The target was small ribosomal subunit protein bS6 from Katanobacteria.

Target sequence: MCYNHSDMTKQYELLVIGDQEVEESQFIDDVSAVLLDHAAEINKKSVWGLRTLAYPIKKKNQGRYILFEFESKSPKQIEEIVKGLRIIEAILRFSVVSVKSK

Starting minibinder: PSLEERMDRLFDEMERIMKESGDRDLLLEMMTLLGGPEGGKKSEEYRKAFEAFAEKASPELSKKMREFLDLIFENQ

All structures and outcomes here were computed rather than measured, with each change judged from a predicted complex.

## Mutant 1: positions 68 and 72

The model said that Phe68→Asn with Ile72→Ala weakened the interface, so the starting design stayed. In the binder's fourth helix, Phe68 had rested against the target's Tyr55, and Ile72 had grazed its Ala54. Neither smaller replacement kept a steady contact, which probably left this target loop less well covered.

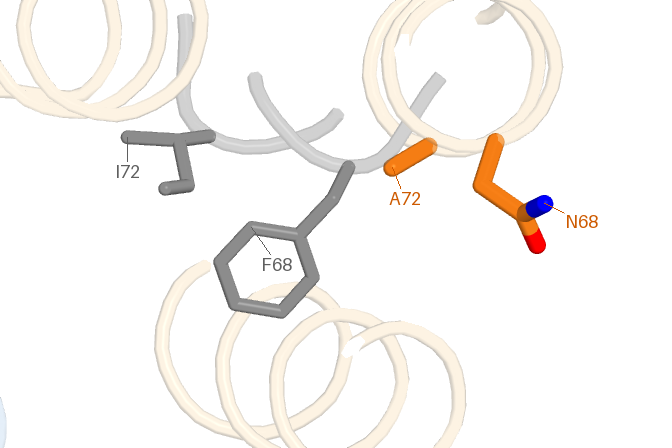
Phe68→Asn and Ile72→Ala, with the old binder laid onto the new pose, old side chains gray and new ones orange; target residues, blue in these close-ups, are too distant to appear. The close-ups each come from a single predicted structure, whose polar contacts are dashed; the text goes by what most predictions agree on, which may be fewer bonds.

## Mutant 2: positions 15, 27 and 68

With Glu15→Tyr, Leu27→Gln and Phe68→Lys, the predicted hold on the target was far looser, and the mutant was dropped. The model could not place it reliably. The changes removed Glu15's salt bridge to the target's Arg93 and put polar groups where Leu27 and Phe68 had met its Ser95 and Tyr55. Any of these could have mattered.

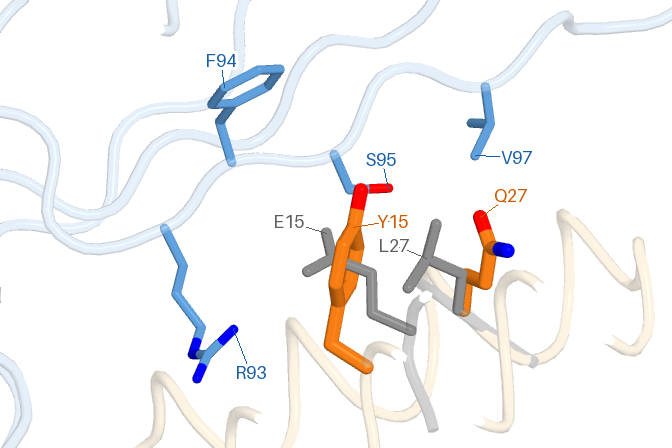
Glu15→Tyr and Leu27→Gln, laid onto the earlier design's pose, with target Arg93, Phe94, Ser95 and Val97.

## Mutant 3: position 24

On making Arg24→Tyr, predicted binding went up, and this became the best design so far. Arg24, in the binder's second helix, had only brushed the target's Val97 and Ser98, whereas tyrosine settled against both. A flat ring probably covered this strand better than a flexible, charged chain. Elsewhere, binder Glu4 and Glu15 gained hydrogen bonds to the target's Lys58 backbone and Ser95, respectively.

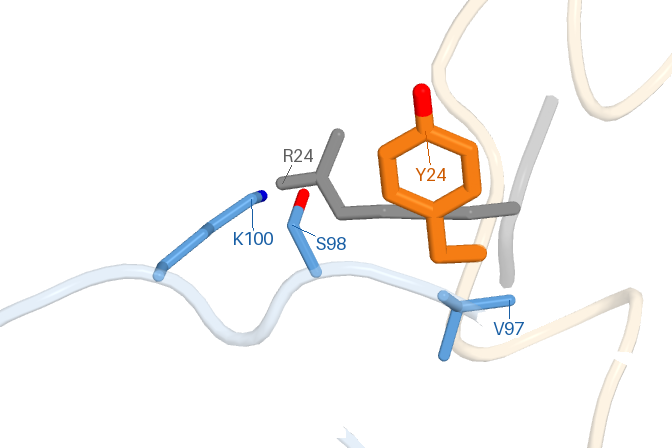
Arg24→Tyr with target Val97, Ser98 and Lys100.

## Mutant 4: positions 7 and 40

The mutant carrying Met7→Tyr and Gly40→Leu had lower predicted affinity than the best design so far and was set aside. Tyr7, in the binder's first helix, lay against the target's Tyr55 as methionine had. Leu40, in a binder loop, lost glycine's backbone hydrogen bond with target Thr52. That loss may have contributed, though the two changes could not be separated here.

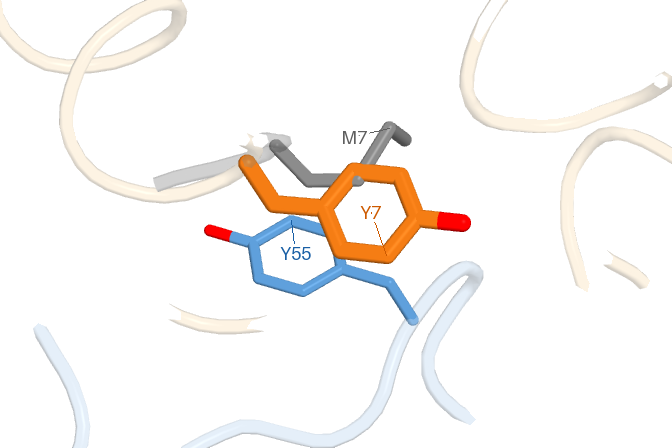
Met7→Tyr with target Tyr55.

## Mutant 5: positions 35 and 68

For Gly35→Glu with Phe68→Glu, computed affinity was far lower, and neither was kept. No dependable complex emerged. Gly35, at the end of the binder's second helix, had hydrogen-bonded through its backbone to the target's Tyr65. A side chain may have crowded that close approach, while Glu68 put a charge where a ring had met target Tyr55.

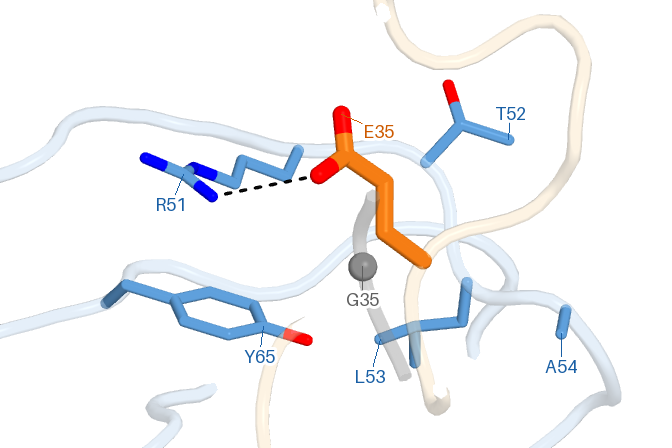
Gly35→Glu with target Arg51, Thr52, Leu53, Ala54 and Tyr65.

## Mutant 6: positions 28, 31 and 39

The model said that Leu28→Val, Met31→Lys and Gly39→Ala together strengthened the interface, and all three were carried forward. Lys31 gave up methionine's contacts with the target's Leu15 and Ile17 but hydrogen-bonded to its Ser95 and the backbone of its Phe94. Ala39 nestled against target Ala54, as did binder Tyr46. These gains apparently outweighed the losses, including Val28's shorter reach: it kept target Val97 but left Glu13 and Leu15.

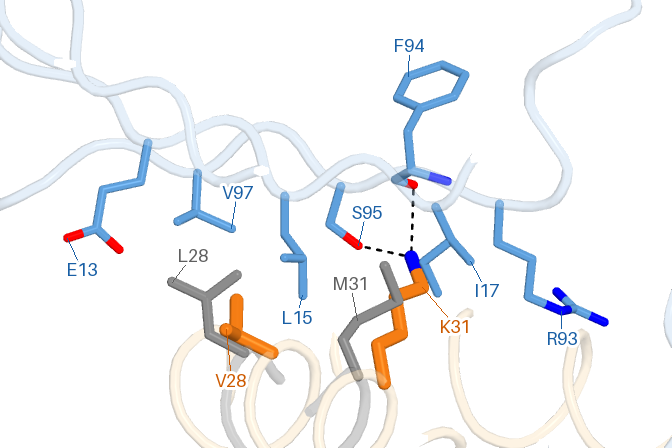
Met31→Lys and Leu28→Val with target Glu13, Leu15, Ile17, Arg93, Phe94, Ser95 and Val97.

## Mutant 7: position 40

After Gly40→Ser, the modelled hold was much looser, so glycine stayed. Gly40 had skimmed the target's Thr52, Leu53 and Ala54. Serine leaned on Thr52, but binder Tyr46 lost its contact with Ala54. The binder's loop may have needed a backbone shape that glycine adopts more easily than other residues.

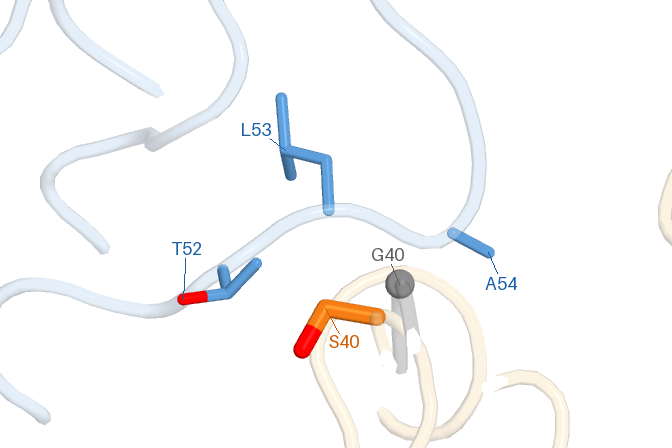
Gly40→Ser with target Thr52, Leu53 and Ala54.

## Mutant 8: position 39

With Ala39→Val, predicted binding went down sharply, and the change was rejected. Alanine's methyl group had sat against the target's Ala54, but the valine mutant had no trustworthy placement. A branched side chain was plausibly too bulky for the space between the two loops.

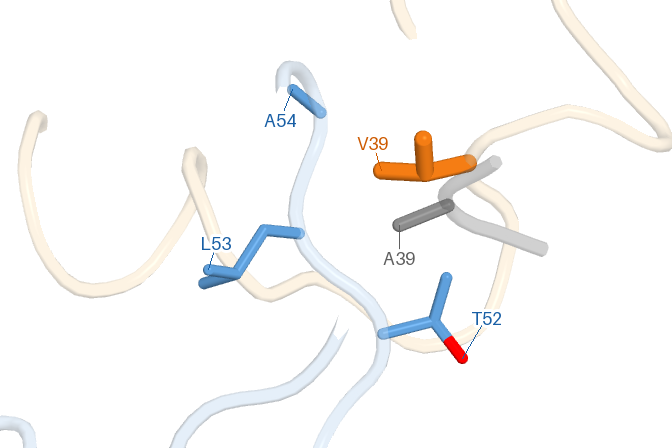
Ala39→Val with target Thr52, Leu53 and Ala54.

## Mutant 9: position 39 again

The Ala39→Gly mutant's predicted affinity was far below that of the best design so far, so alanine remained. Again the model found no convincing complex. The methyl group may have both supplied contact with target Ala54 and steadied the binder's loop. Earlier designs had managed with Gly39, so its cost seemed to depend on the residues now at binder positions 28 and 31.

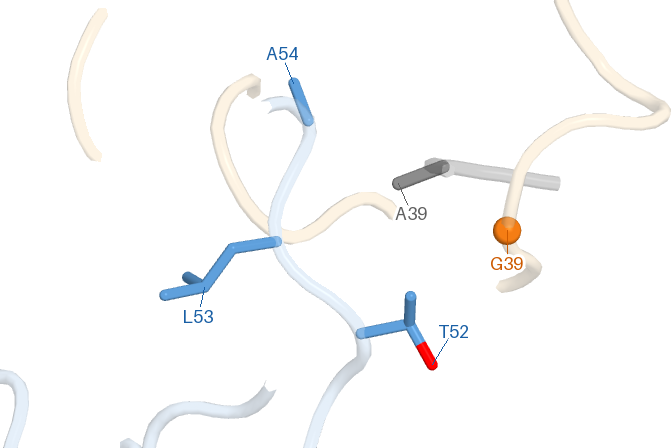
Ala39→Gly with target Thr52, Leu53 and Ala54.

## Mutant 10: positions 25 and 28

For Asp25→Lys with Val28→Met, computed affinity was higher, making this the best design so far. Where valine had reached only the target's Val97, Met28 also lay across Glu13, Leu15 and Ser95. A long, flexible, nonpolar chain seemed well suited to spanning these strands. Lys25 just reached Val97, where aspartate had made no steady contact, and binder Gly35 gained a backbone hydrogen bond to target Arg51. Neither change was tested alone.

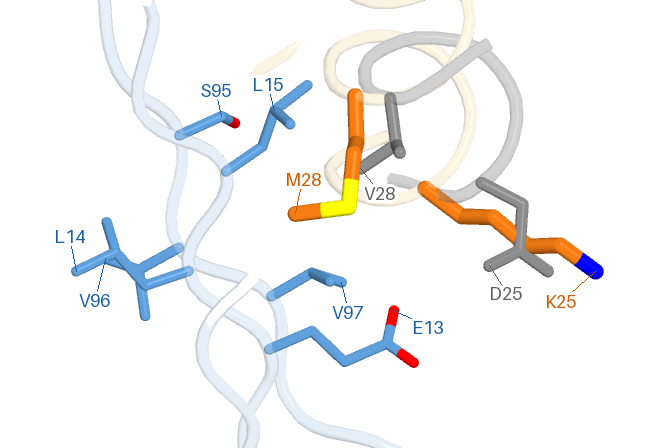
Val28→Met and Asp25→Lys with target Glu13, Leu14, Leu15, Ser95, Val96 and Val97.

## Mutant 11: position 39 alongside Met28

The model said that Ala39→Gly greatly weakened this updated interface, and it was discarded. Glycine traded the contact with target Ala54 for a backbone hydrogen bond with Thr52. Meanwhile, binder Met28 lost target Ser95, and binder Lys31 lost its bond to the Phe94 backbone and sat near the like-charged Arg93. Removing one methyl group apparently disturbed the neighboring helix too.

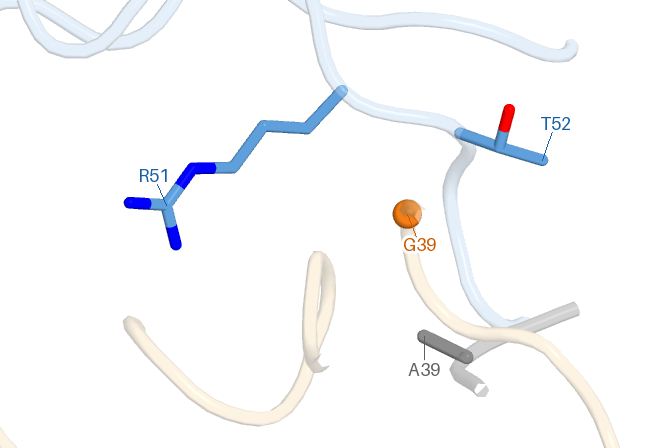
Ala39→Gly, with the old binder laid onto the new pose, beside target Arg51 and Thr52.

## Mutant 12: positions 11, 21 and 32

With Phe11→Trp, Ser21→Pro and Thr32→Ala, the predicted hold was far looser, and none was retained. Trp11 still lay against the target's Arg93, and position 21 had no steady contact before or after. Thr32 had lightly touched target Leu15, Trp48, Arg51 and Tyr65, while alanine brushed only Arg51. These small differences did not explain so large a drop, though proline may have strained the binder's first helix.

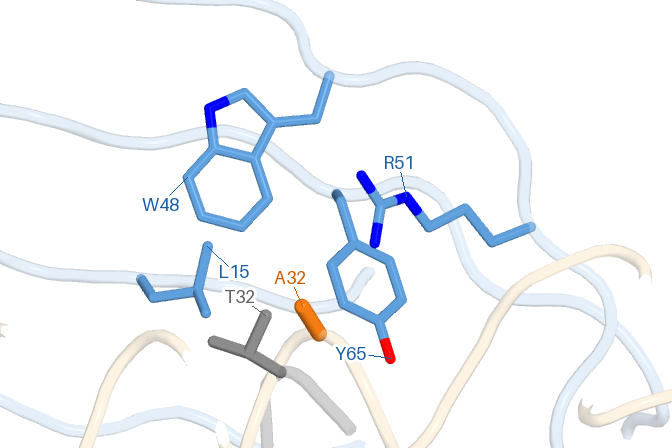
Thr32→Ala with target Leu15, Trp48, Arg51 and Tyr65.

## Mutant 13: positions 7, 31 and 36

On combining Met7→Tyr, Lys31→Met and Gly36→Ser, predicted binding fell steeply, so the set was dropped. Met31 regained the target's Leu15 and Ile17 but could not make lysine's hydrogen bond to the Phe94 backbone. Tyr7 added contact with target Pro56, while binder Asp8 lost its hydrogen bond to Tyr55. Ser36 merely grazed target Arg51 and Thr52. The extra packing apparently did not repay the lost hydrogen bonds.

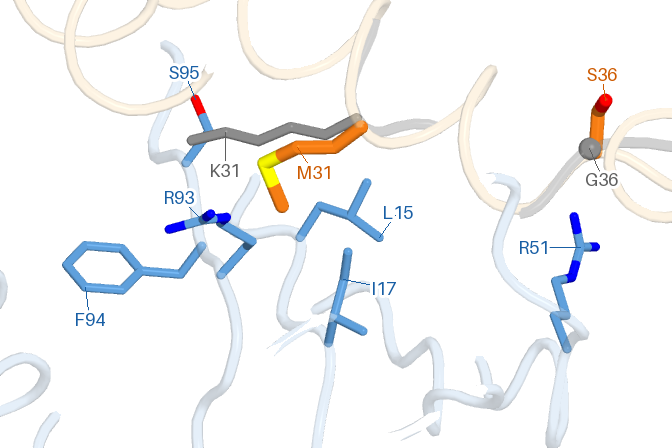
Lys31→Met and Gly36→Ser with target Leu15, Ile17, Arg51, Arg93, Phe94 and Ser95.

## Mutant 14: position 7

Alone, Met7→Tyr gave lower predicted affinity than the best design so far, and methionine stayed. The ring again touched the target's Tyr55 and Pro56, and binder Asp8 again lost its bond to Tyr55. Binder Tyr24 also slipped off target Val97. The rigid ring may have fitted this loop less comfortably than methionine. The drop was smaller than for mutant 13, suggesting that the other changes there had added to the cost.

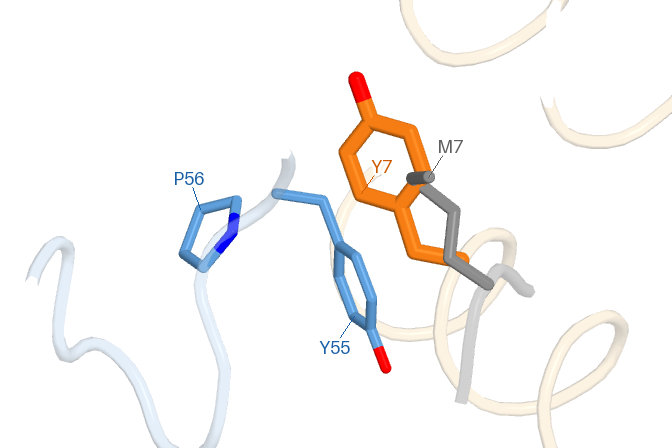
Met7→Tyr with target Tyr55 and Pro56.

## Mutant 15: positions 4, 11 and 39

For Glu4→Gln, Phe11→Trp and Ala39→Lys, computed affinity was far lower, and the mutant was abandoned. Its position on the target was uncertain. Glu4 had rested on the target's Pro56 and Lys59 and hydrogen-bonded to the backbone of Lys58 and Lys59, where a negative charge probably helped. Trp11 and Lys39 added bulk at contacts with target Arg93 and Ala54, so no single cause could be picked out.

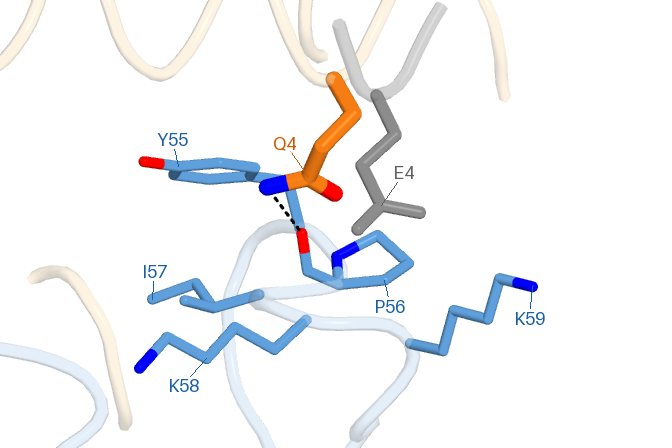
Glu4→Gln with target Tyr55, Pro56, Ile57, Lys58 and Lys59.

## Mutant 16: positions 40 and 72

The model said that Gly40→Ala with Ile72→Tyr greatly weakened the interface, and both were left behind. Tyr72 kept isoleucine's contact with the target's Ala54, but Ala40 lost glycine's light touch on the same loop. Despite some new contacts elsewhere, binder Glu4 and Gly35 lost hydrogen bonds to target Lys59 and Arg51. This was consistent with a need for glycine at 40, though Tyr72 may have contributed.

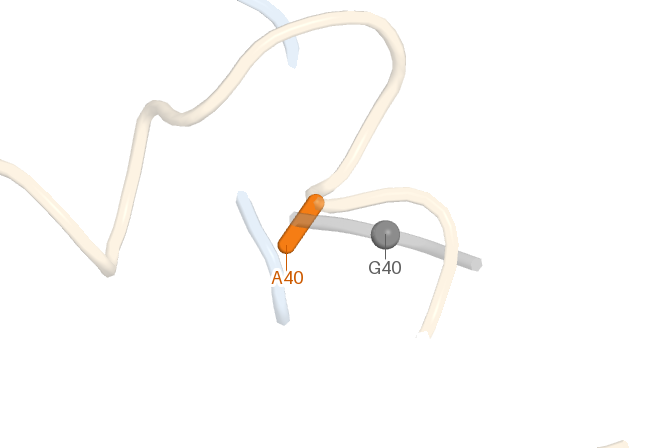
Gly40→Ala, with the old binder laid onto the new pose and no target residue near enough to draw.

## Mutant 17: positions 32, 35 and 39

With Thr32→Leu, Gly35→His and Ala39→Thr, the expected hold was far looser, and the mutant was not kept. The model could not settle on a complex. All three changes enlarged binder residues facing the target, including Gly35, whose backbone had bonded to target Arg51 and Tyr65. Crowding was a plausible cause.

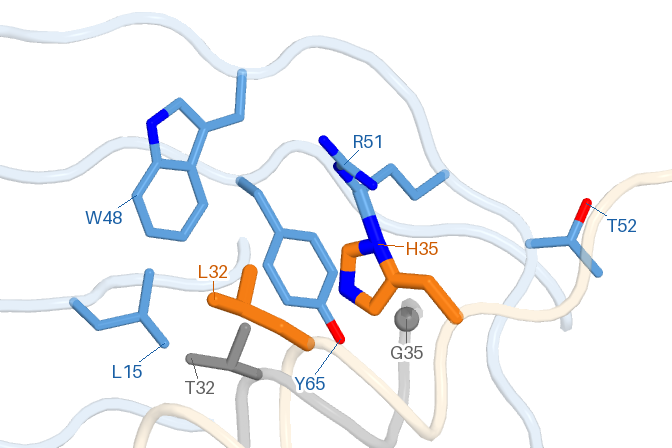
Gly35→His and Thr32→Leu with target Leu15, Trp48, Arg51, Thr52 and Tyr65.

## The final design

Mutant 10 was the best overall, with a confidently modelled interface and far stronger predicted binding than the start. It carried Arg24→Tyr, Asp25→Lys, Leu28→Met, Met31→Lys and Gly39→Ala.

Final sequence: PSLEERMDRLFDEMERIMKESGDYKLLMEMKTLLGGPEAGKKSEEYRKAFEAFAEKASPELSKKMREFLDLIFENQ

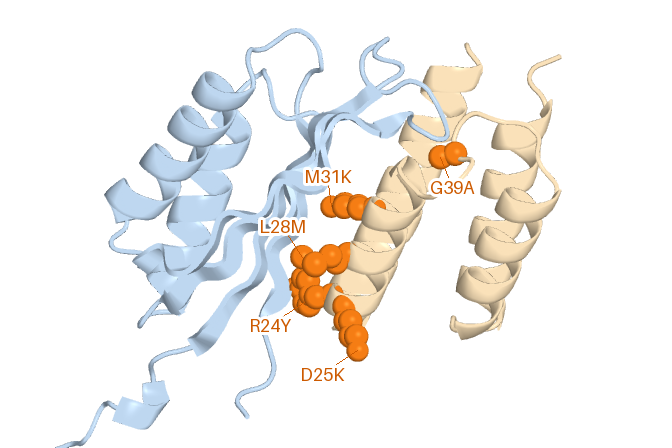
The final complex, with the target pale blue, the binder pale orange and side chains that differ from the start shown as orange spheres.

## What this target wants

On the target's strands, the predictions favored an aromatic ring at binder position 24 against Val97, a long nonpolar chain at 28 across Leu15 and Val97, and lysine at 31 bonding to the Phe94 backbone. The last two arrived with other changes, so their individual worth was less certain. The target's Arg93 was met by binder Phe11 and by salt bridges from Asp8, Asp12 and Glu15, although Asp8 and Asp12 were never varied.

Along the target's loop from Ala54 to Lys59, the favored design kept nonpolar Met7, Leu34, Phe68 and Ile72, with Tyr46 against Ala54 and acidic Glu4 beside the lysines. At the end of the binder's second helix and in the loop after it, the predictions favored small residues: glycine at 35 and 40, and alanine at 39.

The clearest things to avoid were glycine or valine at 39 in the later designs, serine at 40 and tyrosine at 7, each predicted to weaken binding on its own. Larger residues at 35 and polar ones at 68 also fared poorly in the predictions, though only in combination with other changes.